Shaping a minibinder against a DUF4375 protein

The surface this binder covers is a patch of short helices and loops on a DUF4375 domain-containing protein from Bacillales. Aromatic and aliphatic side chains line the middle, with charged ones around the rim. The binder has 80 residues, arranged as a long, mostly acidic tail followed by two helices. All structures and binding effects described here are computed, not measured.

Target sequence: MKNIKEISAFYYLCLITGYYSKQDIIEWADRCIAEFQFPYELIELSLSKGRSLNYIASILKSIYAKDVLNEPLYKLLGLLVQNLEDDQITNDDFFTYLNRILSEGSVFTINEELHHAIDRLDDGYYLATEGIYGDLDTLKDKAIEDLKKYKEYISIFEEA

Starting binder: PRRRDDDDEDDEDDDEDEEFTPEEVLENYKRLLRRVGKAFQKSMKKNGGQAEEIKAQYIQYLAFIEAKTEKEMAEVLARQ

Co-folded model of the target and the binder:
């Protein structure tokens, strides 16, 4: 399996943020198994229907072996921006994913500039939805502008 | 404005393992055997010059799947 560590870290991040479901992880494992050149952990994932999120997440972590990998985060951000631009996800979903990235970021080290950018967008969403400051349309445009550079990472790890 | 302020905590219980029935354990086993068997057949067609290595790997995958399924079944039956 090429890039299996990076791909597993990407699926871990997608799972803990809620961007992918447990079923999405299992389907990925089954697709990898179809190529007949796969680590045994993918068998464990394929057998994990009905297991908790934490159980599935722990198998993914065992594959990437605690490495801190930034490119999986950049790929997720690119996908989120593209989906927001294309109306494939709502504003609420998008900002929920950003919030989860801030709170669940054990798989990667976010550089301070990126962390600050995500944190400001998260705070802006809270202020807008509470009626304290700003509006959601302006914030959507800001999020796209701030994060659009990550769209170039959408195509990494294309093969299982 | 979700995870930072007021989300309903009890709606996150999908983190818990479901209690499998023996039938569900068998269903997972059969599904995985079918997929690995299809992958084996495809690999034998594509890489016939490596047939002995592919067969050896297939046997190892089957042994691993069987061991995992036996452990799962034993745990399920112990909880019954």
């Amino acid at each position: 399996m090429k890039n299996i560590k990076e791909i597993s870290a990407f699926y871990y991040l997608c799972l803990i943020t809620g961007y992918y479901s447990k079923q999405d992880i299992i389907e990925w494992a089954d697709r990898c198994i179809a190529e007949f050149q796969f680590p045994y952990e993918l068998i464990e994932l394929s057998l994990s229907k009905g297991r908790s999120l934490n159980y599935i997440a722990s198998i993914l972590k065992s594959i990437y072996a605690k490495d801190v990998l930034n490119e999986p985060l950049y790929k997720l951000l690119g996908l989120l921006v593209q989906n927001l631009e294309d109306d494939q996800i709502t504003n609420d979903d998008f900002f929920t994913y950003l919030n989860r990235i801030l709170s669940e970021g054990s798989v990667f080290t976010i550089n301070e500039e990126l962390h600050h950018a995500i944190d400001r967008l998260d705070d802006g969403y809270y202020l807008a939805t509470e009626g304290i400051y700003g509006d959601l349309d302006t914030l959507k445009d800001k999020a796209i502008e701030d994060l659009k550079k990550y769209k170039e990472y959408i195509s990494i790890f294309e093969e299982a | 404005p979700r995870r930072r302020d007021d989300d309903d905590e009890d709606d996150e219980d999908d983190d818990e393992d479901e209690e499998f029935t023996p039938e569900e354990v068998l269903e997972n086993y059969k599904r995985l055997l079918r997929r690995v068997g299809k992958a084996f057949q495809k690999s034998m067609k594509k890489n016939g010059g490596q047939a002995e290595e592919i067969k050896a790997q297939y046997i190892q995958y089957l042994a691993f799947i069987e061991a995992k399924t036996e452990k799962e079944m034993a745990e399920v039956l112990a909880r019954q």

At the start, the helices lie across the target's Phe36, Tyr40, Ile43 and Leu47, while the end of the tail runs past its Lys49, Gly50 and Arg51. Each trial makes changes to the best binder so far, the parent sequence, and is compared with it.

The first trial combines P1K, R4L, L32F and Y61Q, and is predicted to weaken binding greatly. In the parent, Tyr61 on the second helix rests against the target's Phe36, Phe38, Tyr40 and Ile43. Glutamine keeps its hydrogen bond to the Phe38 backbone but loses Phe36 and Ile43. On the first helix, the bulkier Phe32 trades the target's Ile33 and Ser46 for Tyr40 and Glu44, and the binder shifts. Either change could be responsible.

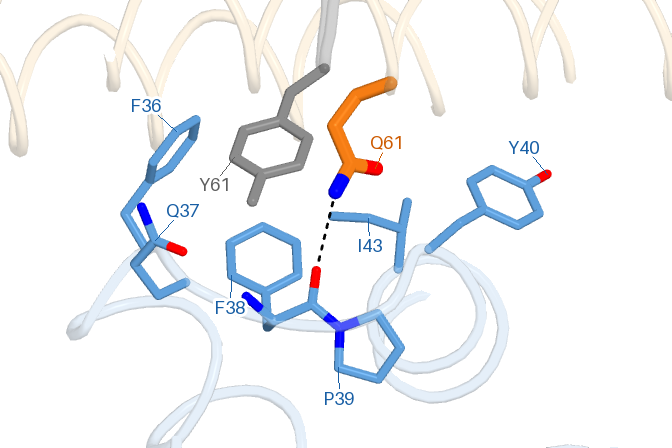
Y61Q beside the target's Phe36, Phe38, Tyr40 and Ile43, with the old side chain gray, the new one orange and target residues blue. Dashes in these pictures mark polar contacts in a single prediction; the text goes by what most predictions agree on, which may be fewer bonds.

Next come E18S, R31M, L32F and Y58L, which are predicted to diminish binding sharply. The variant cannot be placed reliably, so only the old contacts offer clues. Binder Arg31 forms a salt bridge with the target's Asp30 and hydrogen bonds with Ser46, which methionine's side chain cannot reproduce. Binder Tyr58 also gives up the ring that lay against the target's Phe36.

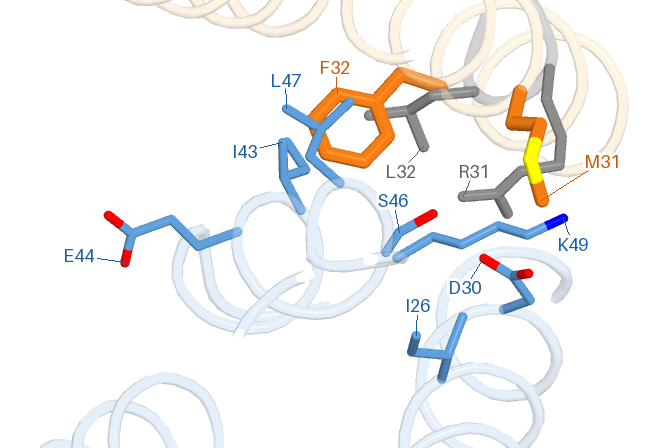
L32F and R31M near the target's Asp30, Ile43, Ser46 and Leu47, with the variant laid onto the parent's pose.

With D14A, E18H and R35K, predicted binding holds steady. Lysine keeps the positive charge at position 35 and the salt bridge to the target's Asp30. Position 18 hydrogen bonds to the target's Gly50 through its backbone, which histidine does equally well, and position 14 has no lasting contact. The parent stays.

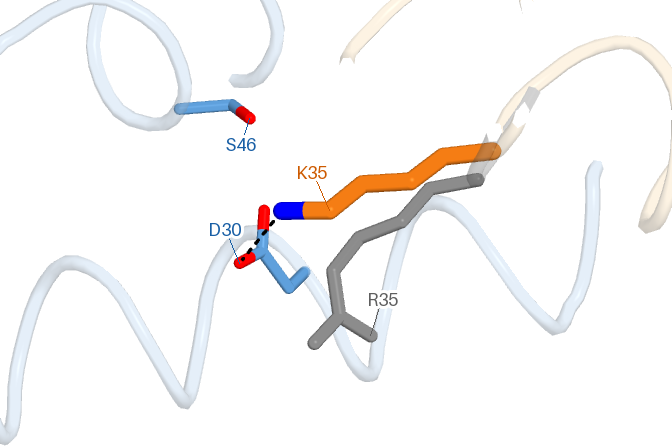
R35K next to the target's Asp30 and Ser46.

D17H, Q57K and Q60W together are predicted to weaken binding severely. No dependable placement emerges. In the parent, Asp17 pairs with the target's Arg51, while Gln57 and Gln60 both hydrogen bond to the target's Tyr40. Removing that negative charge and replacing both amides may disturb two parts of the interface at once.

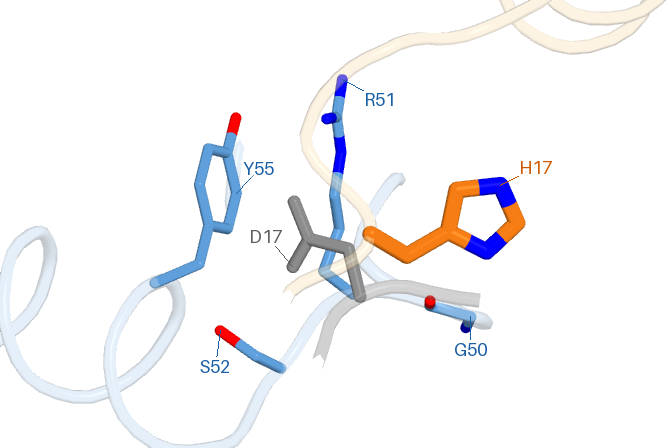
D17H near the target's Gly50, Arg51, Ser52 and Tyr55.

F20Q alone is predicted to strengthen binding. Binder Phe20, near the end of the tail, lies against the target's Lys49 and Gly50. Glutamine keeps that contact and adds a hydrogen bond to the Lys49 backbone, while binder Asp15 gains one to the target's Asn54. This loop probably suits a side chain with a polar group. The variant becomes the parent sequence.

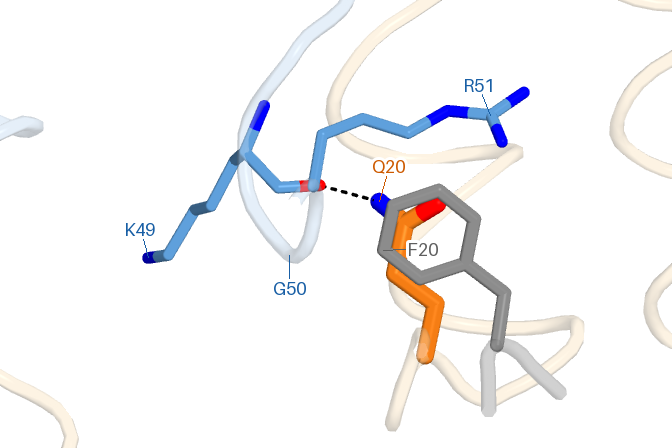
F20Q against the target's Lys49, Gly50 and Arg51.

The combination of D15V, R35T, I54V and E75A is predicted to diminish binding substantially. Val15 loses the hydrogen bond to the target's Asn54, Thr35 touches Ile33 and Ala34 instead of pairing with Asp30, and Ala75 gives up a salt bridge to Arg51. Binder Val54 still reaches the target's Phe36. The polar losses may add up, though none is tested separately.

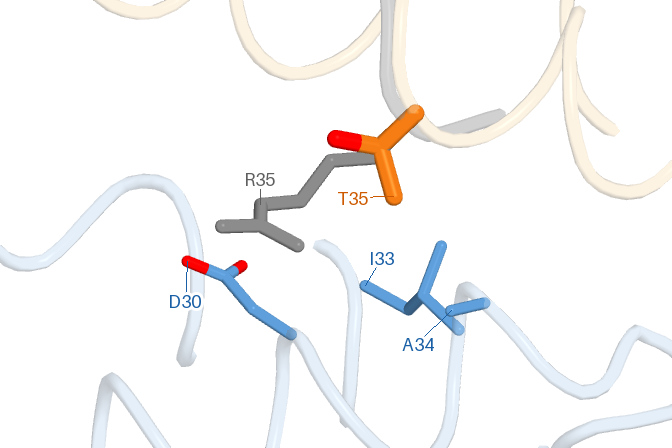
R35T among the target's Asp30, Ile33 and Ala34.

For R35K, Y61S and E72S, the prediction is much weaker binding. Serine at 61 only grazes the target's Phe38, Tyr40 and Ile43, and the binder moves. Ser72 reduces a salt bridge with the target's Arg51 to a hydrogen bond, and Lys35 no longer forms one with Asp30. Since R35K was tolerated earlier, the other two changes are likelier causes.

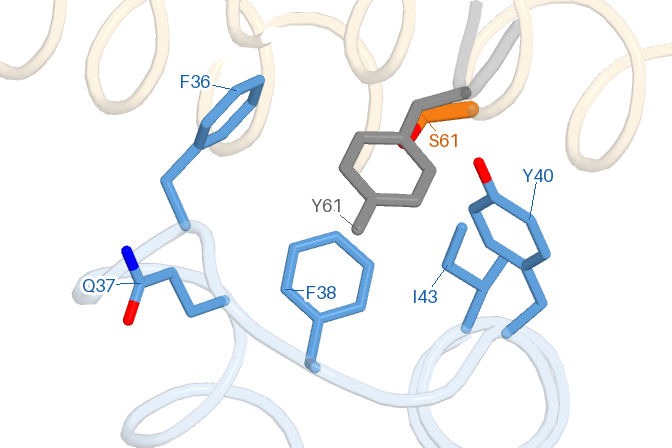
Y61S facing the target's Phe36, Phe38, Tyr40 and Ile43.

D13G, E16V and N28D are predicted to boost binding. The new residues hardly explain why: Gly13 has no stable contact, Val16 brushes the target's Gly50 to Ser52, and Asp28 only skims Leu47 and Lys49. The pose shifts, giving binder Asp17 a salt bridge to the target's Lys22 and a backbone hydrogen bond to Gly50. Binder Gln20 loses its hydrogen bond and Arg35 its salt bridge, so neither seems essential. All three changes carry forward.

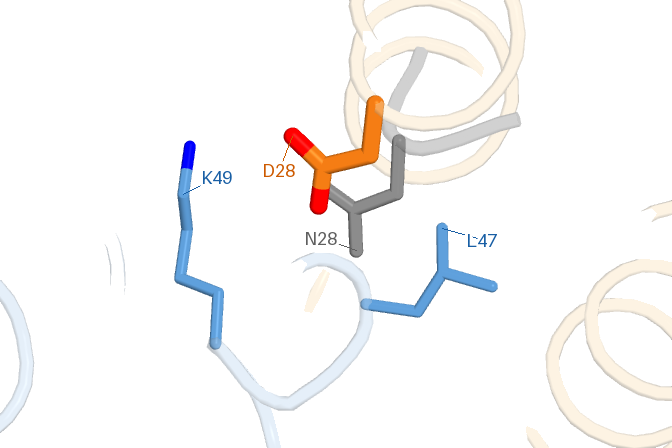
N28D near the target's Leu47 and Lys49.

P1N leaves predicted binding essentially unchanged. At the tip of the tail, neither proline nor asparagine now holds a steady contact with the target. The parent is retained.

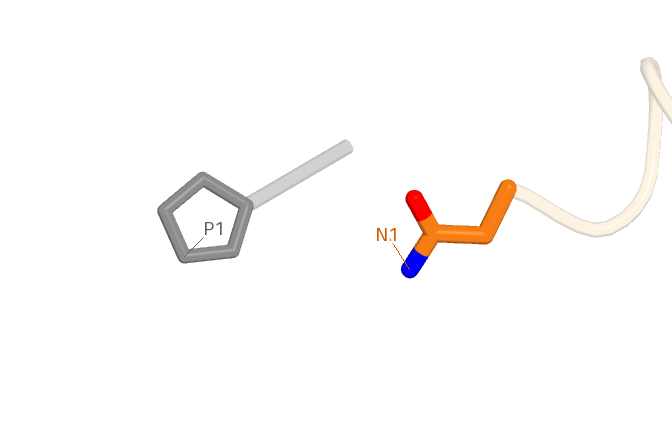
P1N, with the old binder laid onto the new pose and no target residue close enough to draw.

A trial of R35H, A39T and Y61D is predicted to weaken binding drastically. The variant finds no convincing position on the target. Aspartate would put a charge where Tyr61 meets hydrophobic side chains, and threonine may crowd the spot where binder Ala39 sits against the target's Ile33 to Phe36. Histidine also shortens the reach toward the target's Asp30.

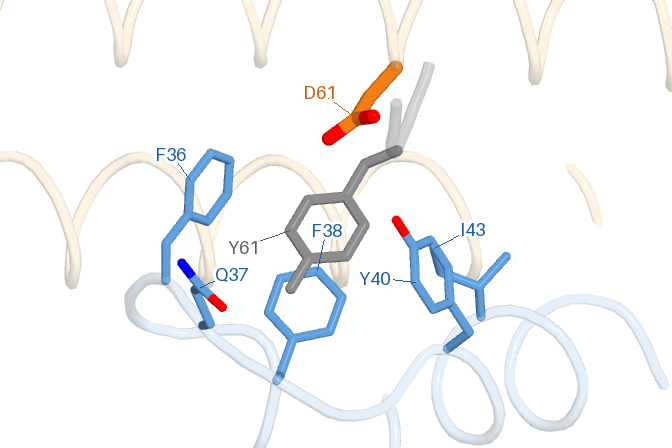
Y61D near the target's Phe36, Phe38, Tyr40 and Ile43, with the variant laid onto the parent's pose.

On its own, F40G is predicted to diminish binding. Binder Phe40 presses on the target's Phe36, which glycine scarcely reaches, and binder Val36 and Ala39 lose neighboring contacts too. The return of the salt bridge from Arg35 to the target's Asp30 does not compensate. The ring probably helps bury Phe36, and glycine may also loosen the first helix.

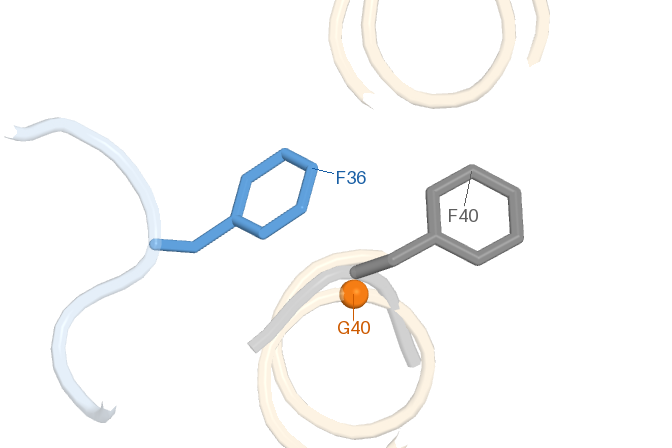
F40G beside the target's Phe36.

When E53Q, Y61M and T69S are made together, they are predicted to weaken binding considerably. Methionine still touches the target's Phe36 and Phe38, but loses Tyr40, Ile43 and the backbone hydrogen bond, and the pose moves. Positions 53 and 69 had only faint contacts, which suggests that hydrophobic character alone is not enough at 61.

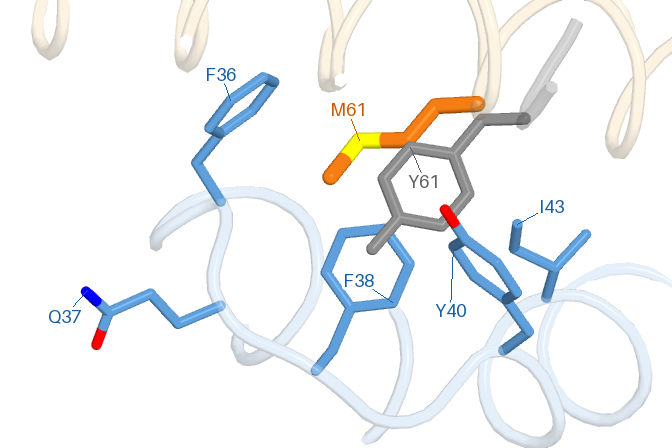
Y61M among the target's Phe36, Phe38, Tyr40 and Ile43.

The set Q20Y, I65V, K68L and E75L is predicted to strengthen binding. Binder Lys68 made a salt bridge with the target's Glu44; leucine instead lies across Ile43, Glu44 and Leu47, plausibly extending the hydrophobic interface. Val65 keeps its contact with the target's Ile43, Tyr20 stays against Lys49 and Gly50, and Leu75 drops the salt bridge to Arg51. As the pose adjusts, binder Glu24 pairs with the target's Lys49. No single change can be credited, and all four enter the parent sequence.

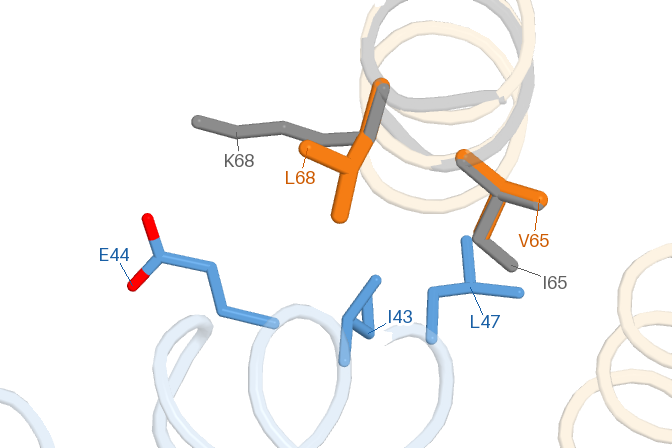
K68L and I65V against the target's Ile43, Glu44 and Leu47.

R2I makes no appreciable difference to predicted binding. The pose shifts, but neither residue settles against the target at this end of the tail, and the change is not kept.

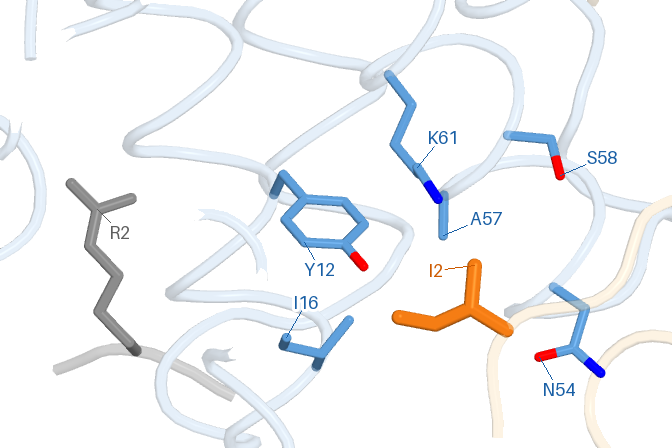
R2I near the target's Tyr12, Ile16, Asn54 and Lys61, with the old binder laid onto the new pose.

E9L, D28M, L32W and F40M are predicted to diminish binding heavily. There is no trustworthy pose to inspect. Binder Leu32 fits against the target's Ser46 and Leu47, where tryptophan may be too large, as phenylalanine may have been earlier. Met40 also removes the ring that met the target's Phe36.

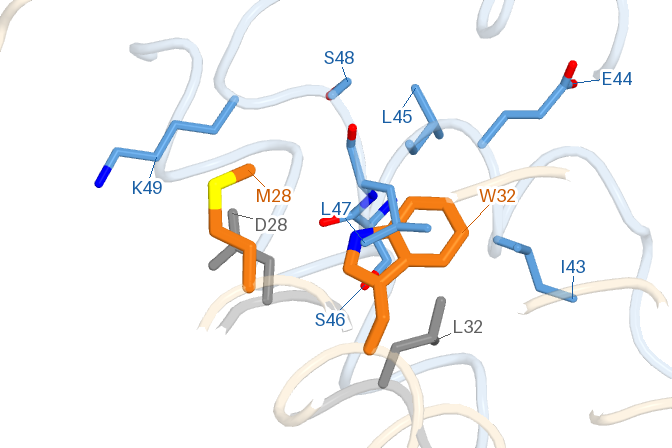
L32W and D28M near the target's Ile43, Ser46, Leu47 and Lys49, with the variant laid onto the parent's pose.

After R4L, D8Y and V36L, predicted binding is about the same. The two tail positions make no lasting contact. Binder Leu36 reaches the target's Phe38 as well as Phe36, but the pose shifts and binder Ser43 loses its hydrogen bond to the Phe36 backbone. Gains and losses may cancel, and the parent stands.

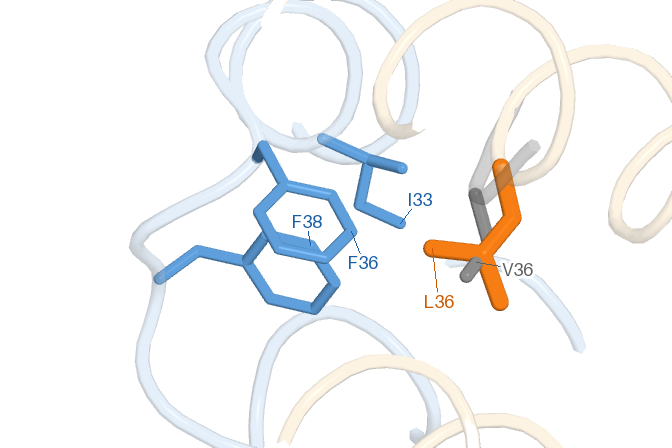
V36L beside the target's Ile33, Phe36 and Phe38.

D11E, D28E, R35M and Y61F are predicted to weaken binding. Phe61 keeps the target's Phe36, Phe38 and Ile43, but loses Tyr40 and, lacking a hydroxyl, the hydrogen bond to the Phe38 backbone. Met35 loses a hydrogen bond to the target's Asp30 backbone. Binder Glu28 now touches the target's Lys49, whose salt bridge with Glu24 disappears. The decline is milder than in the other trials that replace Tyr61, perhaps because the ring remains.

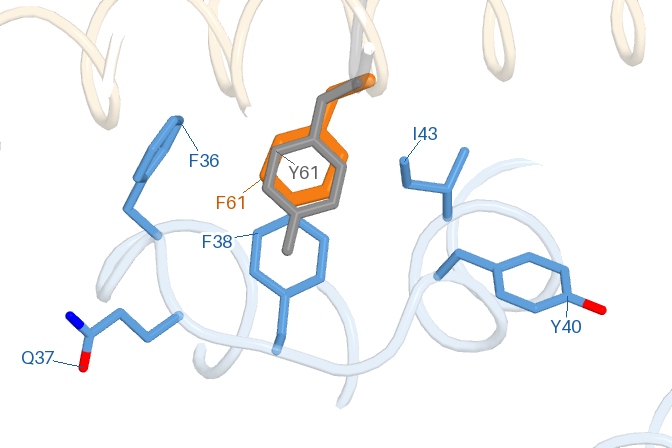
Y61F among the target's Phe36, Phe38, Tyr40 and Ile43.

The best design overall carries D13G, E16V, F20Y, N28D, I65V, K68L and E75L. It is predicted to bind far more strongly than the starting binder, with a confidently modelled interface.

Final binder: PRRRDDDDEDDEGDDVDEEYTPEEVLEDYKRLLRRVGKAFQKSMKKNGGQAEEIKAQYIQYLAFVEALTEKEMALVLARQ

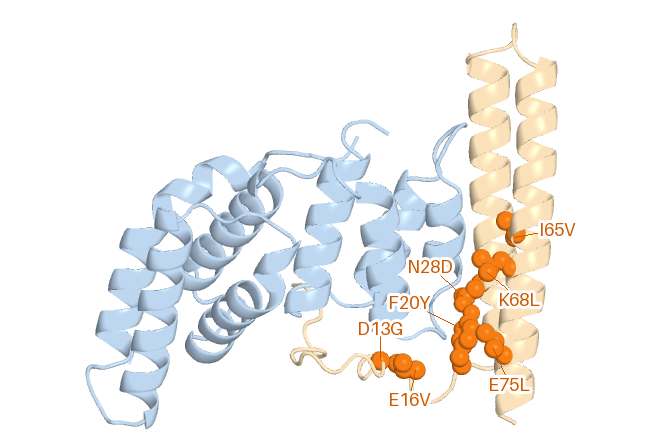
The whole final complex, with the target pale blue, the binder pale orange and side chains that differ from the start as orange spheres.

For this target, the predictions favor enclosing its Phe36 with binder Val36, Ala39, Phe40, Ile54, Tyr58 and Tyr61. A bulky side chain such as phenylalanine is favored at 40, where glycine alone weakens predicted binding. Tyrosine is favored at 61, offering both a broad ring and a hydrogen bond to the target's Phe38 backbone. Every trial replacing it fares worse, although each includes other changes. Alongside, the target's Ile43 and Leu47 suit hydrophobic partners: Leu32, Phe64, Val65 and Leu68.

Around the rim, the favored design supplies complementary polar groups. Binder Arg31 meets the target's Asp30 and Ser46, Gln57 and Gln60 meet Tyr40, Lys42 and Lys46 meet Glu35, Glu24 meets Lys49, and Glu72 meets Arg51. A long, positive side chain at 35 sits by the target's Asp30, and glutamine or tyrosine at 20 suits its Lys49 loop. The predictions argue against large aromatics at 32, losing the ring or hydroxyl at 61, and removing several of these polar links at once, while changes near the tip of the tail appear to offer little.